# Shaping a nanobody against epoxyqueuosine reductase

A tyrosine, offering both an aromatic face and a hydroxyl group, stands out on the helical surface of the target, an epoxyqueuosine reductase from Chloroflexota (possibly a single domain of it). The binder was a nanobody, altered by successive swaps, with each candidate compared with the running best. All structures and binding effects described here were predicted by computation, not measured in a laboratory.

Target sequence: MKRAKRGGYLRNVAVALGNSGEPAAVRVLQGALESDPEPLVRGHSAWALGKLGTAESRRALDSALYKEKDPQVLAEIQSAFKIR

Starting nanobody: EVQLLESGGGLVQPGGSLRLSCAASGRTDSIKIMGWFRQAPGKGREFVATINYLVDSTYYGDSVKGRFTISRDNSKNTAYLQMNSLRAEDTAVYYCAAIVQITGPLIEAESYDYWGQGTQVTVSS

Folding the sequences together gives this model.
Amino acid sequence: MKRAKRGGYLRNVAVALGNSGEPAAVRVLQGALESDPEPLVRGHSAWALGKLGTAESRRALDSALYKEKDPQVLAEIQSAFKIR
Amino acid sequence: EVQLLESGGGLVQPGGSLRLSCAASGRTDSIKIMGWFRQAPGKGREFVATINYLVDSTYYGDSVKGRFTISRDNSKNTAYLQMNSLRAEDTAVYYCAAIVQITGPLIEAESYDYWGQGTQVTVSS
């Protein structure tokens, strides 16, 4: 499997977690948002956190603003604050 | 089109307190983030604290965490930095800064487009 397909696979996992509504999903998505090397994965993790819409997920989104450098991920984080 | 004006700096003994104010004018409803940075002589600007207006959250640099508190008064378009337990190492010019469009990390001065003129804080026995 090529490295480009890892990003697609992990993006699909992030979307599934966001759609699941599971309370434990925030920790998994926060980890991906904070540390995954691929901007697509970080961006979809931000979208999924916004979909979950909990206070904890909003804190994870806010924390990411301090270190994130990728403009597309930053835009996705800002959009996620508005999903609710 | 956003103007920022700091006040409240001065001379204080170690262990003392000061409160800095940052009054915003102009298109203040566009401000998303207000932050404080400081610059000691011969050094670059160091991140001190932010308040994120989108979610009413705060974030602090490690060197000031637990001693400084950032807050705001929306009715006056003013952010405050309460500085307690001051040390000689806190001596610097303190700048407030604002973001209307987030395009970079909030801990980096380059992410902030609007800056005040600075206010001097001197901690000396």
């Amino acid at each position: 499997m090529k490295r480009a397909k890892r990003g697609g696979y992990l993006r699909n996992v992030a979307v599934a977690l966001g759609n699941s509504g599971e309370p434990a999903a925030v920790r998994v998505l926060q980890g991906a948002l904070e540390s995954d090397p691929e901007p697509l994965v970080r961006g979809h993790s931000a979208w999924a956190l916004g979909k979950l819409g909990t206070a904890e997920s909003r804190r994870a989104l806010d924390s990411a603003l301090y270190k994130e450098k990728d403009p597309q991920v930053l835009a996705e984080i800002q959009s996620a604050f508005k999903i609710r | 089109e956003v103007q920022l004006l700091e006040s409240g700096g001065g001379l204080v003994q170690p262990g003392g307190s000061l409160r800095l104010s940052c009054a915003a004018s102009g298109r203040t409803d566009s401000i998303k983030i207000m932050g404080w940075f400081r610059q000691a002589p011969g050094k670059g600007r160091e991140f001190v604290a932010t308040i994120n207006y989108l979610v009413d959250s705060t974030y602090y640099g490690d060197s000031v965490k637990g001693r400084f508190t950032i807050s705001r008064d929306n009715s006056k378009n003013t952010a405050y930095l309460q500085m307690n337990s001051l040390r000689a190492e806190d001596t610097a010019v303190y700048y407030c800064a604002a973001i209307v469009q987030i395009t970079g990390p909030l801990i980096e001065a380059e992410s902030y487009d609007y800056w005040g003129q600075g206010t001097q804080v001197t901690v000396s026995s």

Numbering runs sequentially along each chain rather than following an antibody scheme.

At the start, the target's tyrosine, Tyr66, was surrounded by binder residues Thr50 and Tyr59 from CDR2 and Leu106 and Ile107 from CDR3. Binder Asn52 and Ser57 hydrogen-bonded to target Asp62, while binder Ile102 lay against target Leu65 and Gln78.

## 1. Pro105Ser

Modeling suggested that, upon the CDR3 swap Pro105Ser, the binder lost affinity for the target. Proline had rested against target Lys67 and Lys69, whereas serine hydrogen-bonded to the backbone of target Tyr66. Other contacts appeared, including a salt bridge from binder Glu108 to target Lys69, but binder Thr50 lost its hydrogen bond to Tyr66. Proline's packing and rigidity may have been worth more than the new polar contacts.

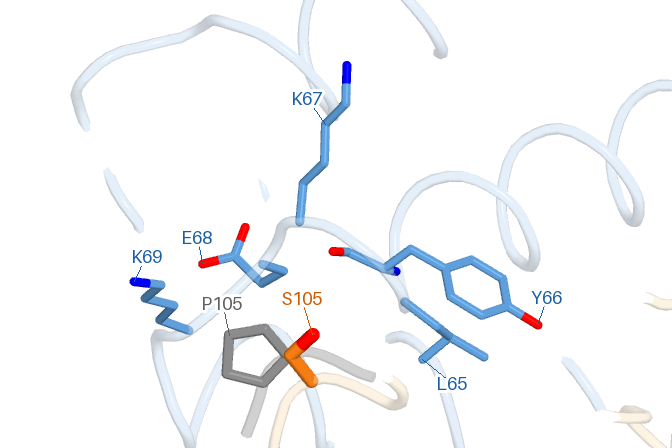
Pro105Ser beside target residues Leu65 to Lys69, with the old side chain in gray, the new one in orange and the target in blue. Only one of the repeated predictions is pictured each time, with dashes for its possible hydrogen bonds; the text follows the consensus of the predictions, so the two can differ.

## 2. Tyr59Arg and Gly104Asn

Adding Tyr59Arg in CDR2 and Gly104Asn in CDR3 was expected to make binding much weaker. The binder's tyrosine had packed against target Tyr66, and the glycine had only grazed target Leu65, Glu68 and Leu74. The candidate could not be placed reliably on the target, and this result alone could not say which swap was responsible.

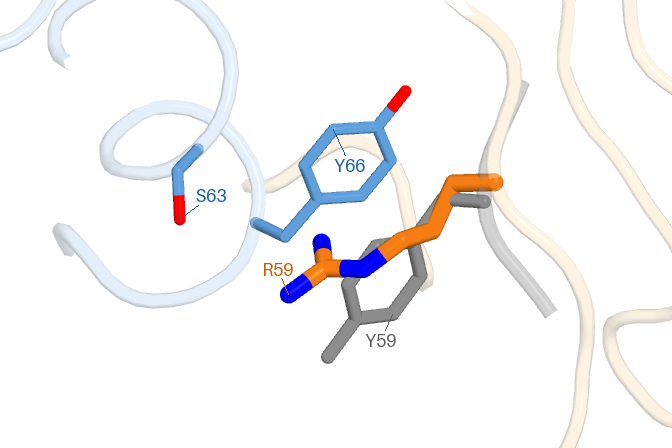
Tyr59Arg with target Ser63 and Tyr66.

## 3. Leu106Val

Per the model, Leu106Val in CDR3 probably impaired recognition of the target severely. Leucine had packed against target Leu65 and Tyr66 while forming a backbone-to-backbone hydrogen bond with Leu65. No convincing complex emerged with valine. Being shorter and branched next to the backbone, it may have failed to fill the same space.

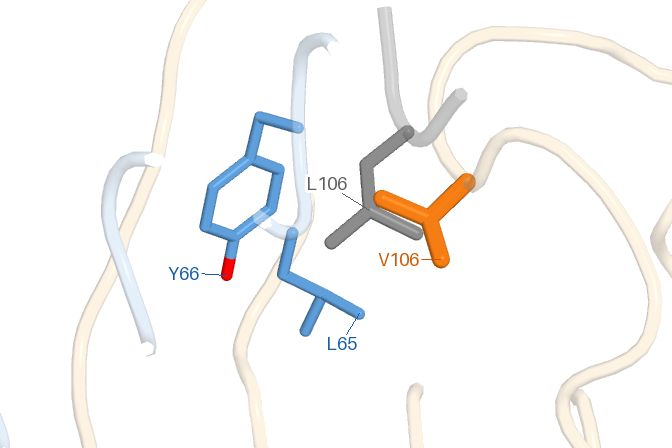
Leu106Val with target Leu65 and Tyr66.

## 4. Val55Ala and Ser57Ile

Modeling suggested that, upon the CDR2 swaps Val55Ala and Ser57Ile, the binder gained affinity. Valine had touched target Asp62 and Phe81, and alanine kept only Phe81. Isoleucine traded serine's hydrogen bond to Asp62 for packing against target Arg58, Arg59 and Asp62. Elsewhere, binder Lys32, Phe47 and Ile102 gained contacts with target Gln78, Tyr66 and Leu74, respectively.

The loop may have settled more snugly against the helices, though neither swap could be credited alone. Both were carried into the new running best.

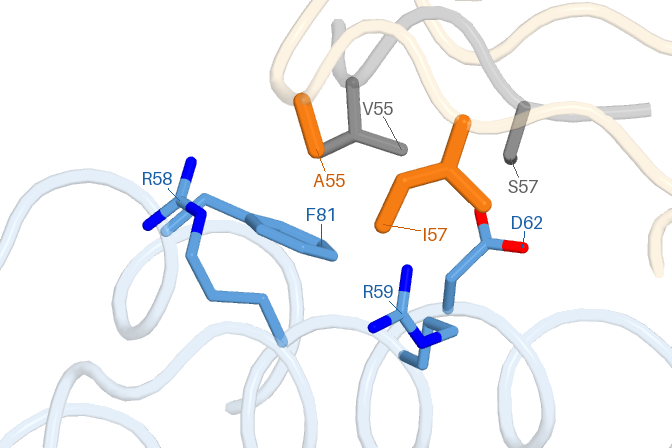
Val55Ala and Ser57Ile with target Arg58, Arg59, Asp62 and Phe81.

## 5. Ile57Lys

Adding Ile57Lys in CDR2 was expected to weaken binding greatly. Isoleucine had lain against target Arg58, Arg59 and Asp62, and with lysine the model found no dependable binding arrangement. Although Asp62 offered an opposite charge, repulsion from the two arginines may have dominated.

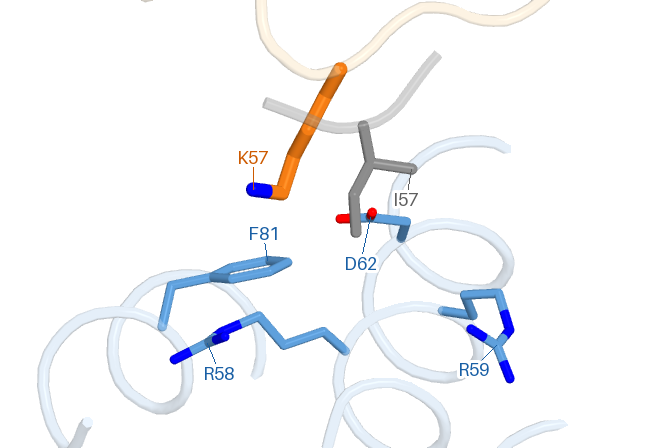
Ile57Lys with target Arg58, Arg59, Asp62 and Phe81.

## 6. Lys32Asp

Per the model, Lys32Asp in CDR1 probably enhanced recognition of the target. Lysine had simply leaned on target Gln78. Aspartate hydrogen-bonded to that glutamine and formed a salt bridge with target Lys82, so reversing the charge plausibly turned an unfavorable neighbor into a partner. Binder Leu54 also gained packing against Lys82, and binder Val100 a backbone hydrogen bond to Gln78. This candidate became the running best.

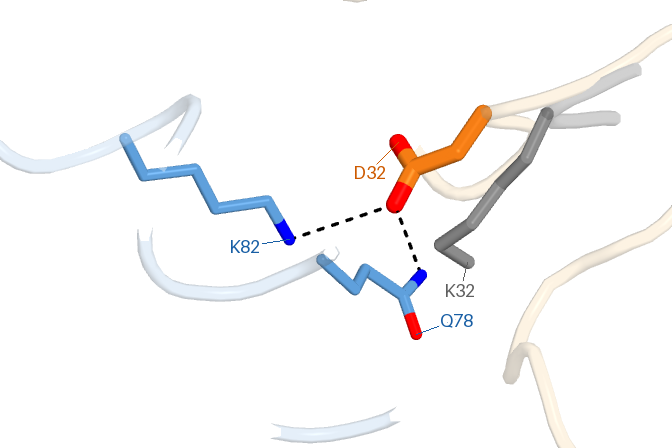
Lys32Asp with target Gln78 and Lys82.

## 7. Ile57Val

Modeling suggested that, upon Ile57Val in CDR2, the binder lost affinity. In the running best, isoleucine reached target Arg59 and Asp62. Valine, one carbon smaller, reached only Asp62. It apparently gave up packing with no polar group to offer in exchange, and Ile57 stayed.

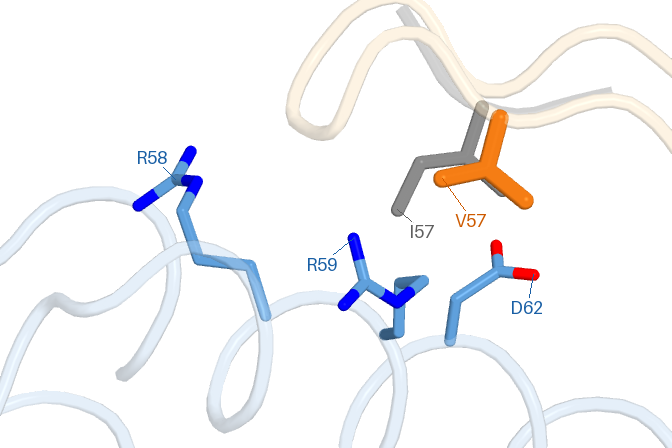
Ile57Val with target Arg58, Arg59 and Asp62.

## 8. Tyr59Ile

Adding Tyr59Ile in CDR2 was expected to make binding far weaker. The binder's aromatic ring had rested on target Tyr66, and its replacement left no trustworthy complex to inspect. Isoleucine is hydrophobic too, but its short, branched shape may have lacked the reach needed here.

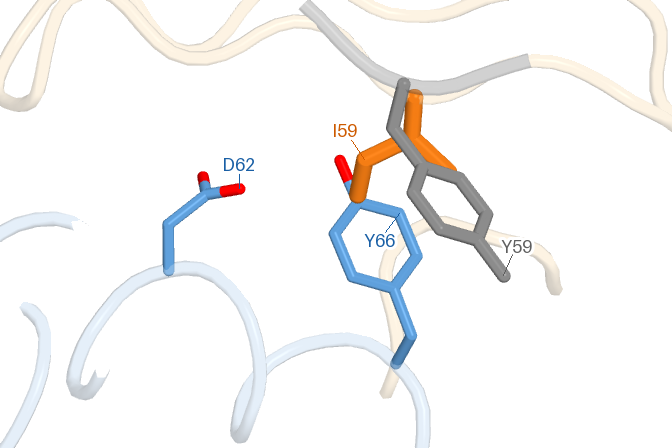
Tyr59Ile, laid onto the earlier design's pose, with target Asp62 and Tyr66.

## 9. Leu54Lys and Ile102Val

Per the model, Leu54Lys in CDR2 together with Ile102Val in CDR3 probably did serious harm to recognition. Leucine had packed against target Phe81 and Lys82. Isoleucine had covered target Leu65, Leu74 and Gln78, with a backbone hydrogen bond to Gln78. The candidate's position on the target was uncertain. A positive charge beside Lys82 or reduced cover of the leucines could each have been costly, but the two were not separated.

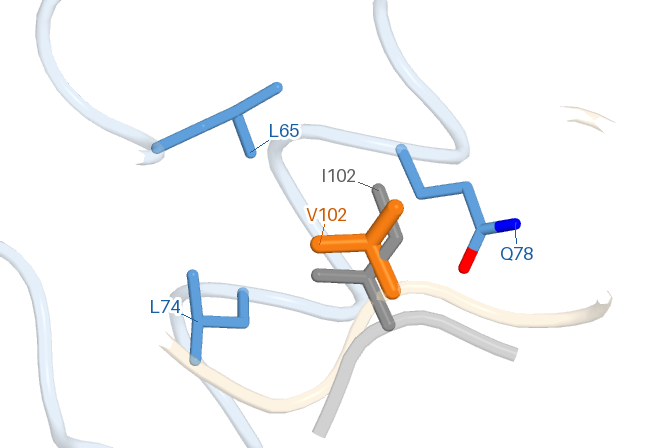
Ile102Val, laid onto the earlier design's pose, with target Leu65, Leu74 and Gln78.

## 10. Leu106Arg

Modeling suggested that, upon Leu106Arg in CDR3, the binder lost affinity. Arginine preserved leucine's backbone hydrogen bond and packing with target Leu65, and added a salt bridge to target Asp62. However, it no longer packed on target Tyr66, and binder Thr50 lost its hydrogen bond to that residue. Taken with the valine result, this suggested that leucine's fit against both Leu65 and Tyr66 mattered more than an extra charge pair.

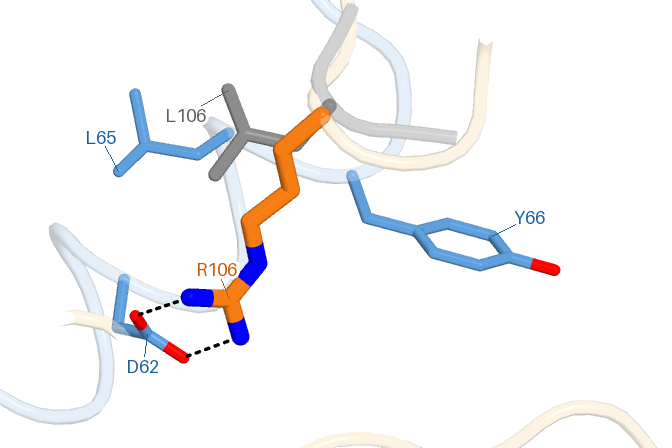
Leu106Arg with target Asp62, Leu65 and Tyr66.

## 11. Tyr59Val and Gly104Tyr

Adding Tyr59Val in CDR2 and Gly104Tyr in CDR3 was expected to weaken binding sharply, and no reliable complex was obtained. The first swap removed the ring lying against target Tyr66. The second put a large ring where glycine had skimmed target Leu65, Glu68 and Leu74. Given the isoleucine result at binder position 59, valine might have sufficed to cause the loss, so the effect of Tyr104 remained unknown.

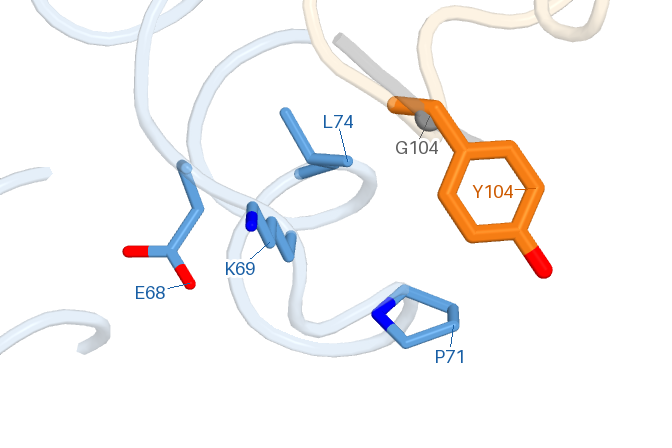
Gly104Tyr, laid onto the earlier design's pose, with target Glu68, Lys69, Pro71 and Leu74.

## 12. Gly104Ser

Per the model, Gly104Ser in CDR3 probably improved recognition. Like glycine, serine made only glancing contact with target Leu65, Glu68 and Leu74, so its own contacts did not explain the gain. The neighboring binder Pro105 now packed against target Tyr66, hinting that a less flexible backbone had adjusted the loop. Ser104 joined the running best.

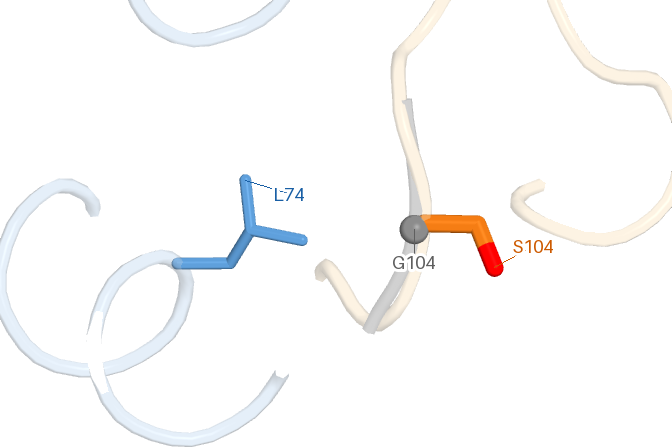
Gly104Ser with target Leu74.

## 13. Gln101Arg

Modeling suggested that, upon Gln101Arg in CDR3, the binder retained about the same affinity. Both side chains merely brushed target Gln78, and the added charge found no partner. The position seemed peripheral, and the running best kept its glutamine.

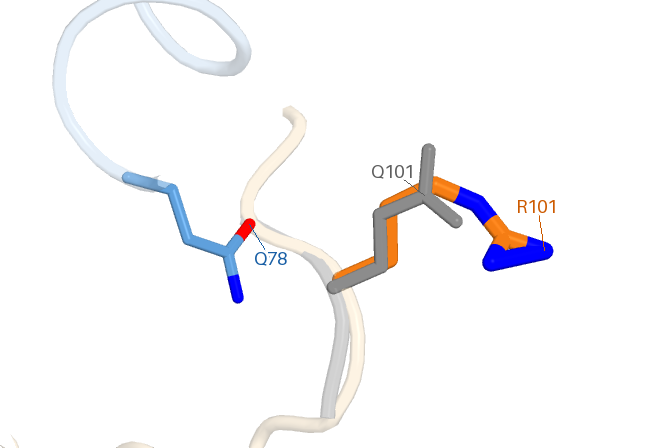
Gln101Arg with target Gln78.

## 14. Asp32Ile

Adding Asp32Ile in CDR1 was expected to make binding weaker. Isoleucine packed against target Gln78 but could reproduce neither aspartate's hydrogen bond to it nor the salt bridge to target Lys82. Binder Leu54, Val100 and Pro105 also lost contacts, while Phe47 and Gln101 gained some. As with the original lysine, packing alone seemed a poor substitute for complementary charge and hydrogen bonding.

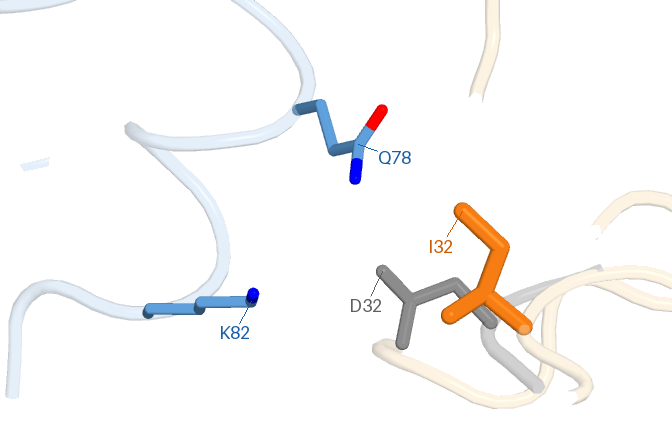
Asp32Ile with target Gln78 and Lys82.

## 15. Ile57Asn

Per the model, Ile57Asn in CDR2 probably impaired recognition. Asparagine still packed against target Asp62 and added a hydrogen bond to it, but lost isoleucine's contact with target Arg59. The hydrogen bond from binder Thr50 to target Tyr66 also disappeared. The new bond apparently did not make up for these changes, and Ile57 stayed.

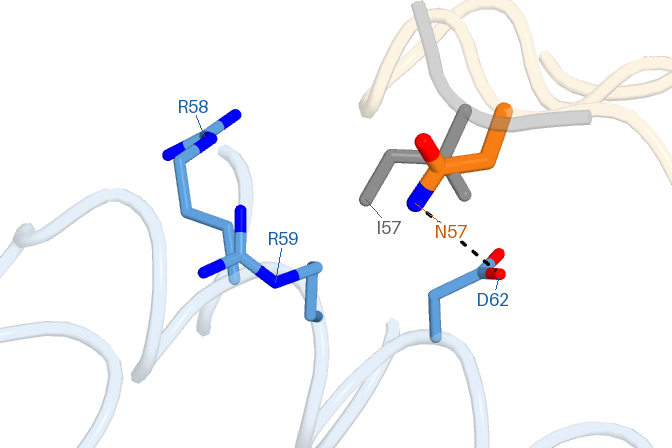
Ile57Asn with target Arg58, Arg59 and Asp62.

## 16. Asn52Tyr and Val100Thr

Modeling suggested that, upon Asn52Tyr in CDR2 and Val100Thr in CDR3, the binder suffered a large loss of affinity. Asparagine had hydrogen-bonded to target Asp62, and valine's backbone to target Gln78. The candidate yielded no credible complex. Threonine resembles valine in shape and could in principle keep a backbone bond, which made the bulky tyrosine the likelier cause, although neither swap was tried alone.

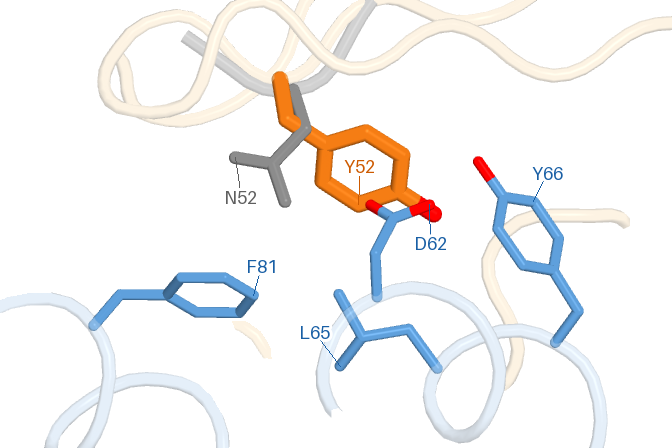
Asn52Tyr, laid onto the earlier design's pose, with target Asp62, Leu65, Tyr66 and Phe81.

## 17. Tyr59Leu and Ser104Ile

Adding Tyr59Leu in CDR2 and Ser104Ile in CDR3 was expected to make binding much weaker, with no well-defined complex to examine. Again a branched aliphatic residue replaced the ring against target Tyr66, while a bulkier one replaced the serine near target Leu65, Glu68 and Leu74. Lost reach, crowding or both could have been responsible.

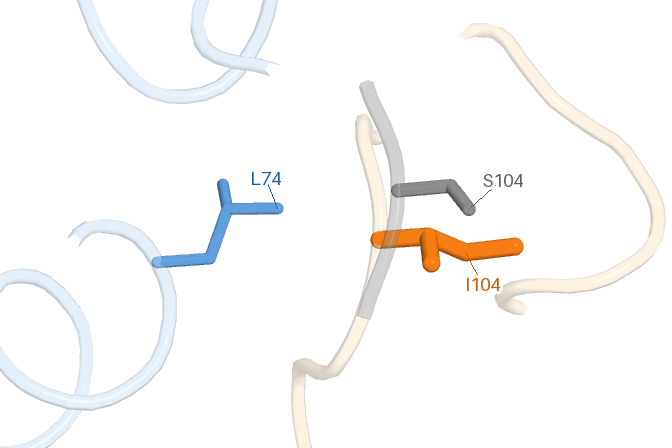
Ser104Ile with target Leu74.

## 18. Tyr59Arg

Per the model, Tyr59Arg in CDR2, this time by itself, probably left recognition intact. Like the tyrosine, the binder's new arginine packed against target Tyr66. It also formed a salt bridge with target Asp62 and both packed against and hydrogen-bonded to target Ser63. With no clear net gain, the running best kept Tyr59.

Arginine's length and flat guanidinium group may let it stand in for a ring where branched residues could not. The result also cast suspicion on Gly104Asn in candidate 2, although the rest of the binder had since changed.

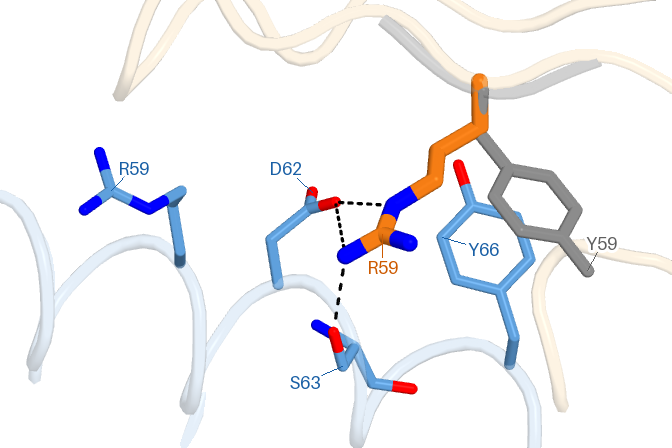
The binder's Tyr59Arg swap with target Arg59, Asp62, Ser63 and Tyr66.

## 19. Ile57Ser

Modeling suggested that, upon Ile57Ser in CDR2, the binder roughly kept its affinity, leaving the running best unchanged. Serine exchanged packing against target Arg59 and Asp62 for its original hydrogen bond to Asp62. Binder Ala55 gained contact with Asp62, while binder Thr50 lost its bond to target Tyr66.

Isoleucine was therefore not essential here, and Val55Ala may have contributed to the gain in candidate 4. The contacts did not clearly explain why serine was tolerated when the similarly bonded asparagine was not.

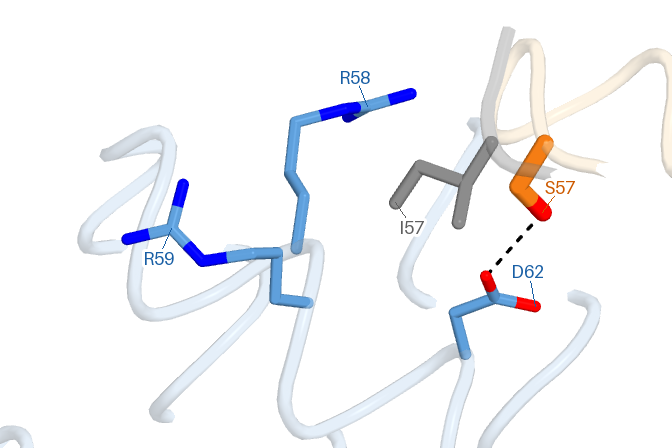
Ile57Ser with target Arg58, Arg59 and Asp62.

## What this target wants from a binder

The overall best was candidate 12, carrying Lys32Asp, Val55Ala, Ser57Ile and Gly104Ser. It had a confidently modeled interface and was predicted to bind far better than the starting nanobody.

Final nanobody: EVQLLESGGGLVQPGGSLRLSCAASGRTDSIDIMGWFRQAPGKGREFVATINYLADITYYGDSVKGRFTISRDNSKNTAYLQMNSLRAEDTAVYYCAAIVQITSPLIEAESYDYWGQGTQVTVSS

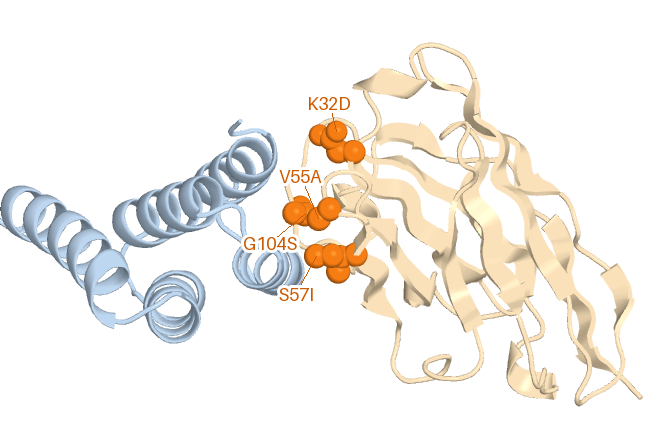
The final complex, with the target in pale blue, the binder in pale orange and side chains that differ from the start as orange spheres.

The predictions favored close packing around target Leu65 and Tyr66. That meant leucine at binder position 106, proline at 105 and a long, flat-ended side chain, tyrosine or arginine, at 59, supported by Thr50 and Ile107. On the neighboring helix, they favored aspartate at binder position 32 to engage target Gln78 and Lys82. Binder Ile102 and Leu54 covered target Leu74 and Phe81, respectively, and binder Asn52 bonded to target Asp62, though these three were changed only in paired swaps.

Small residues suited binder positions 55 (alanine) and 104 (serine). Position 57 accepted isoleucine or serine, and 101 was indifferent between glutamine and arginine.

The predictions argued against branched aliphatic residues at binder position 59, valine or arginine at 106, serine at 105, lysine or isoleucine at 32, and lysine, valine or asparagine at 57. Residues larger than serine at 104 remained suspect but were never tested alone. A new hydrogen bond or salt bridge was not enough by itself, particularly when it came at the expense of the fit around target Tyr66.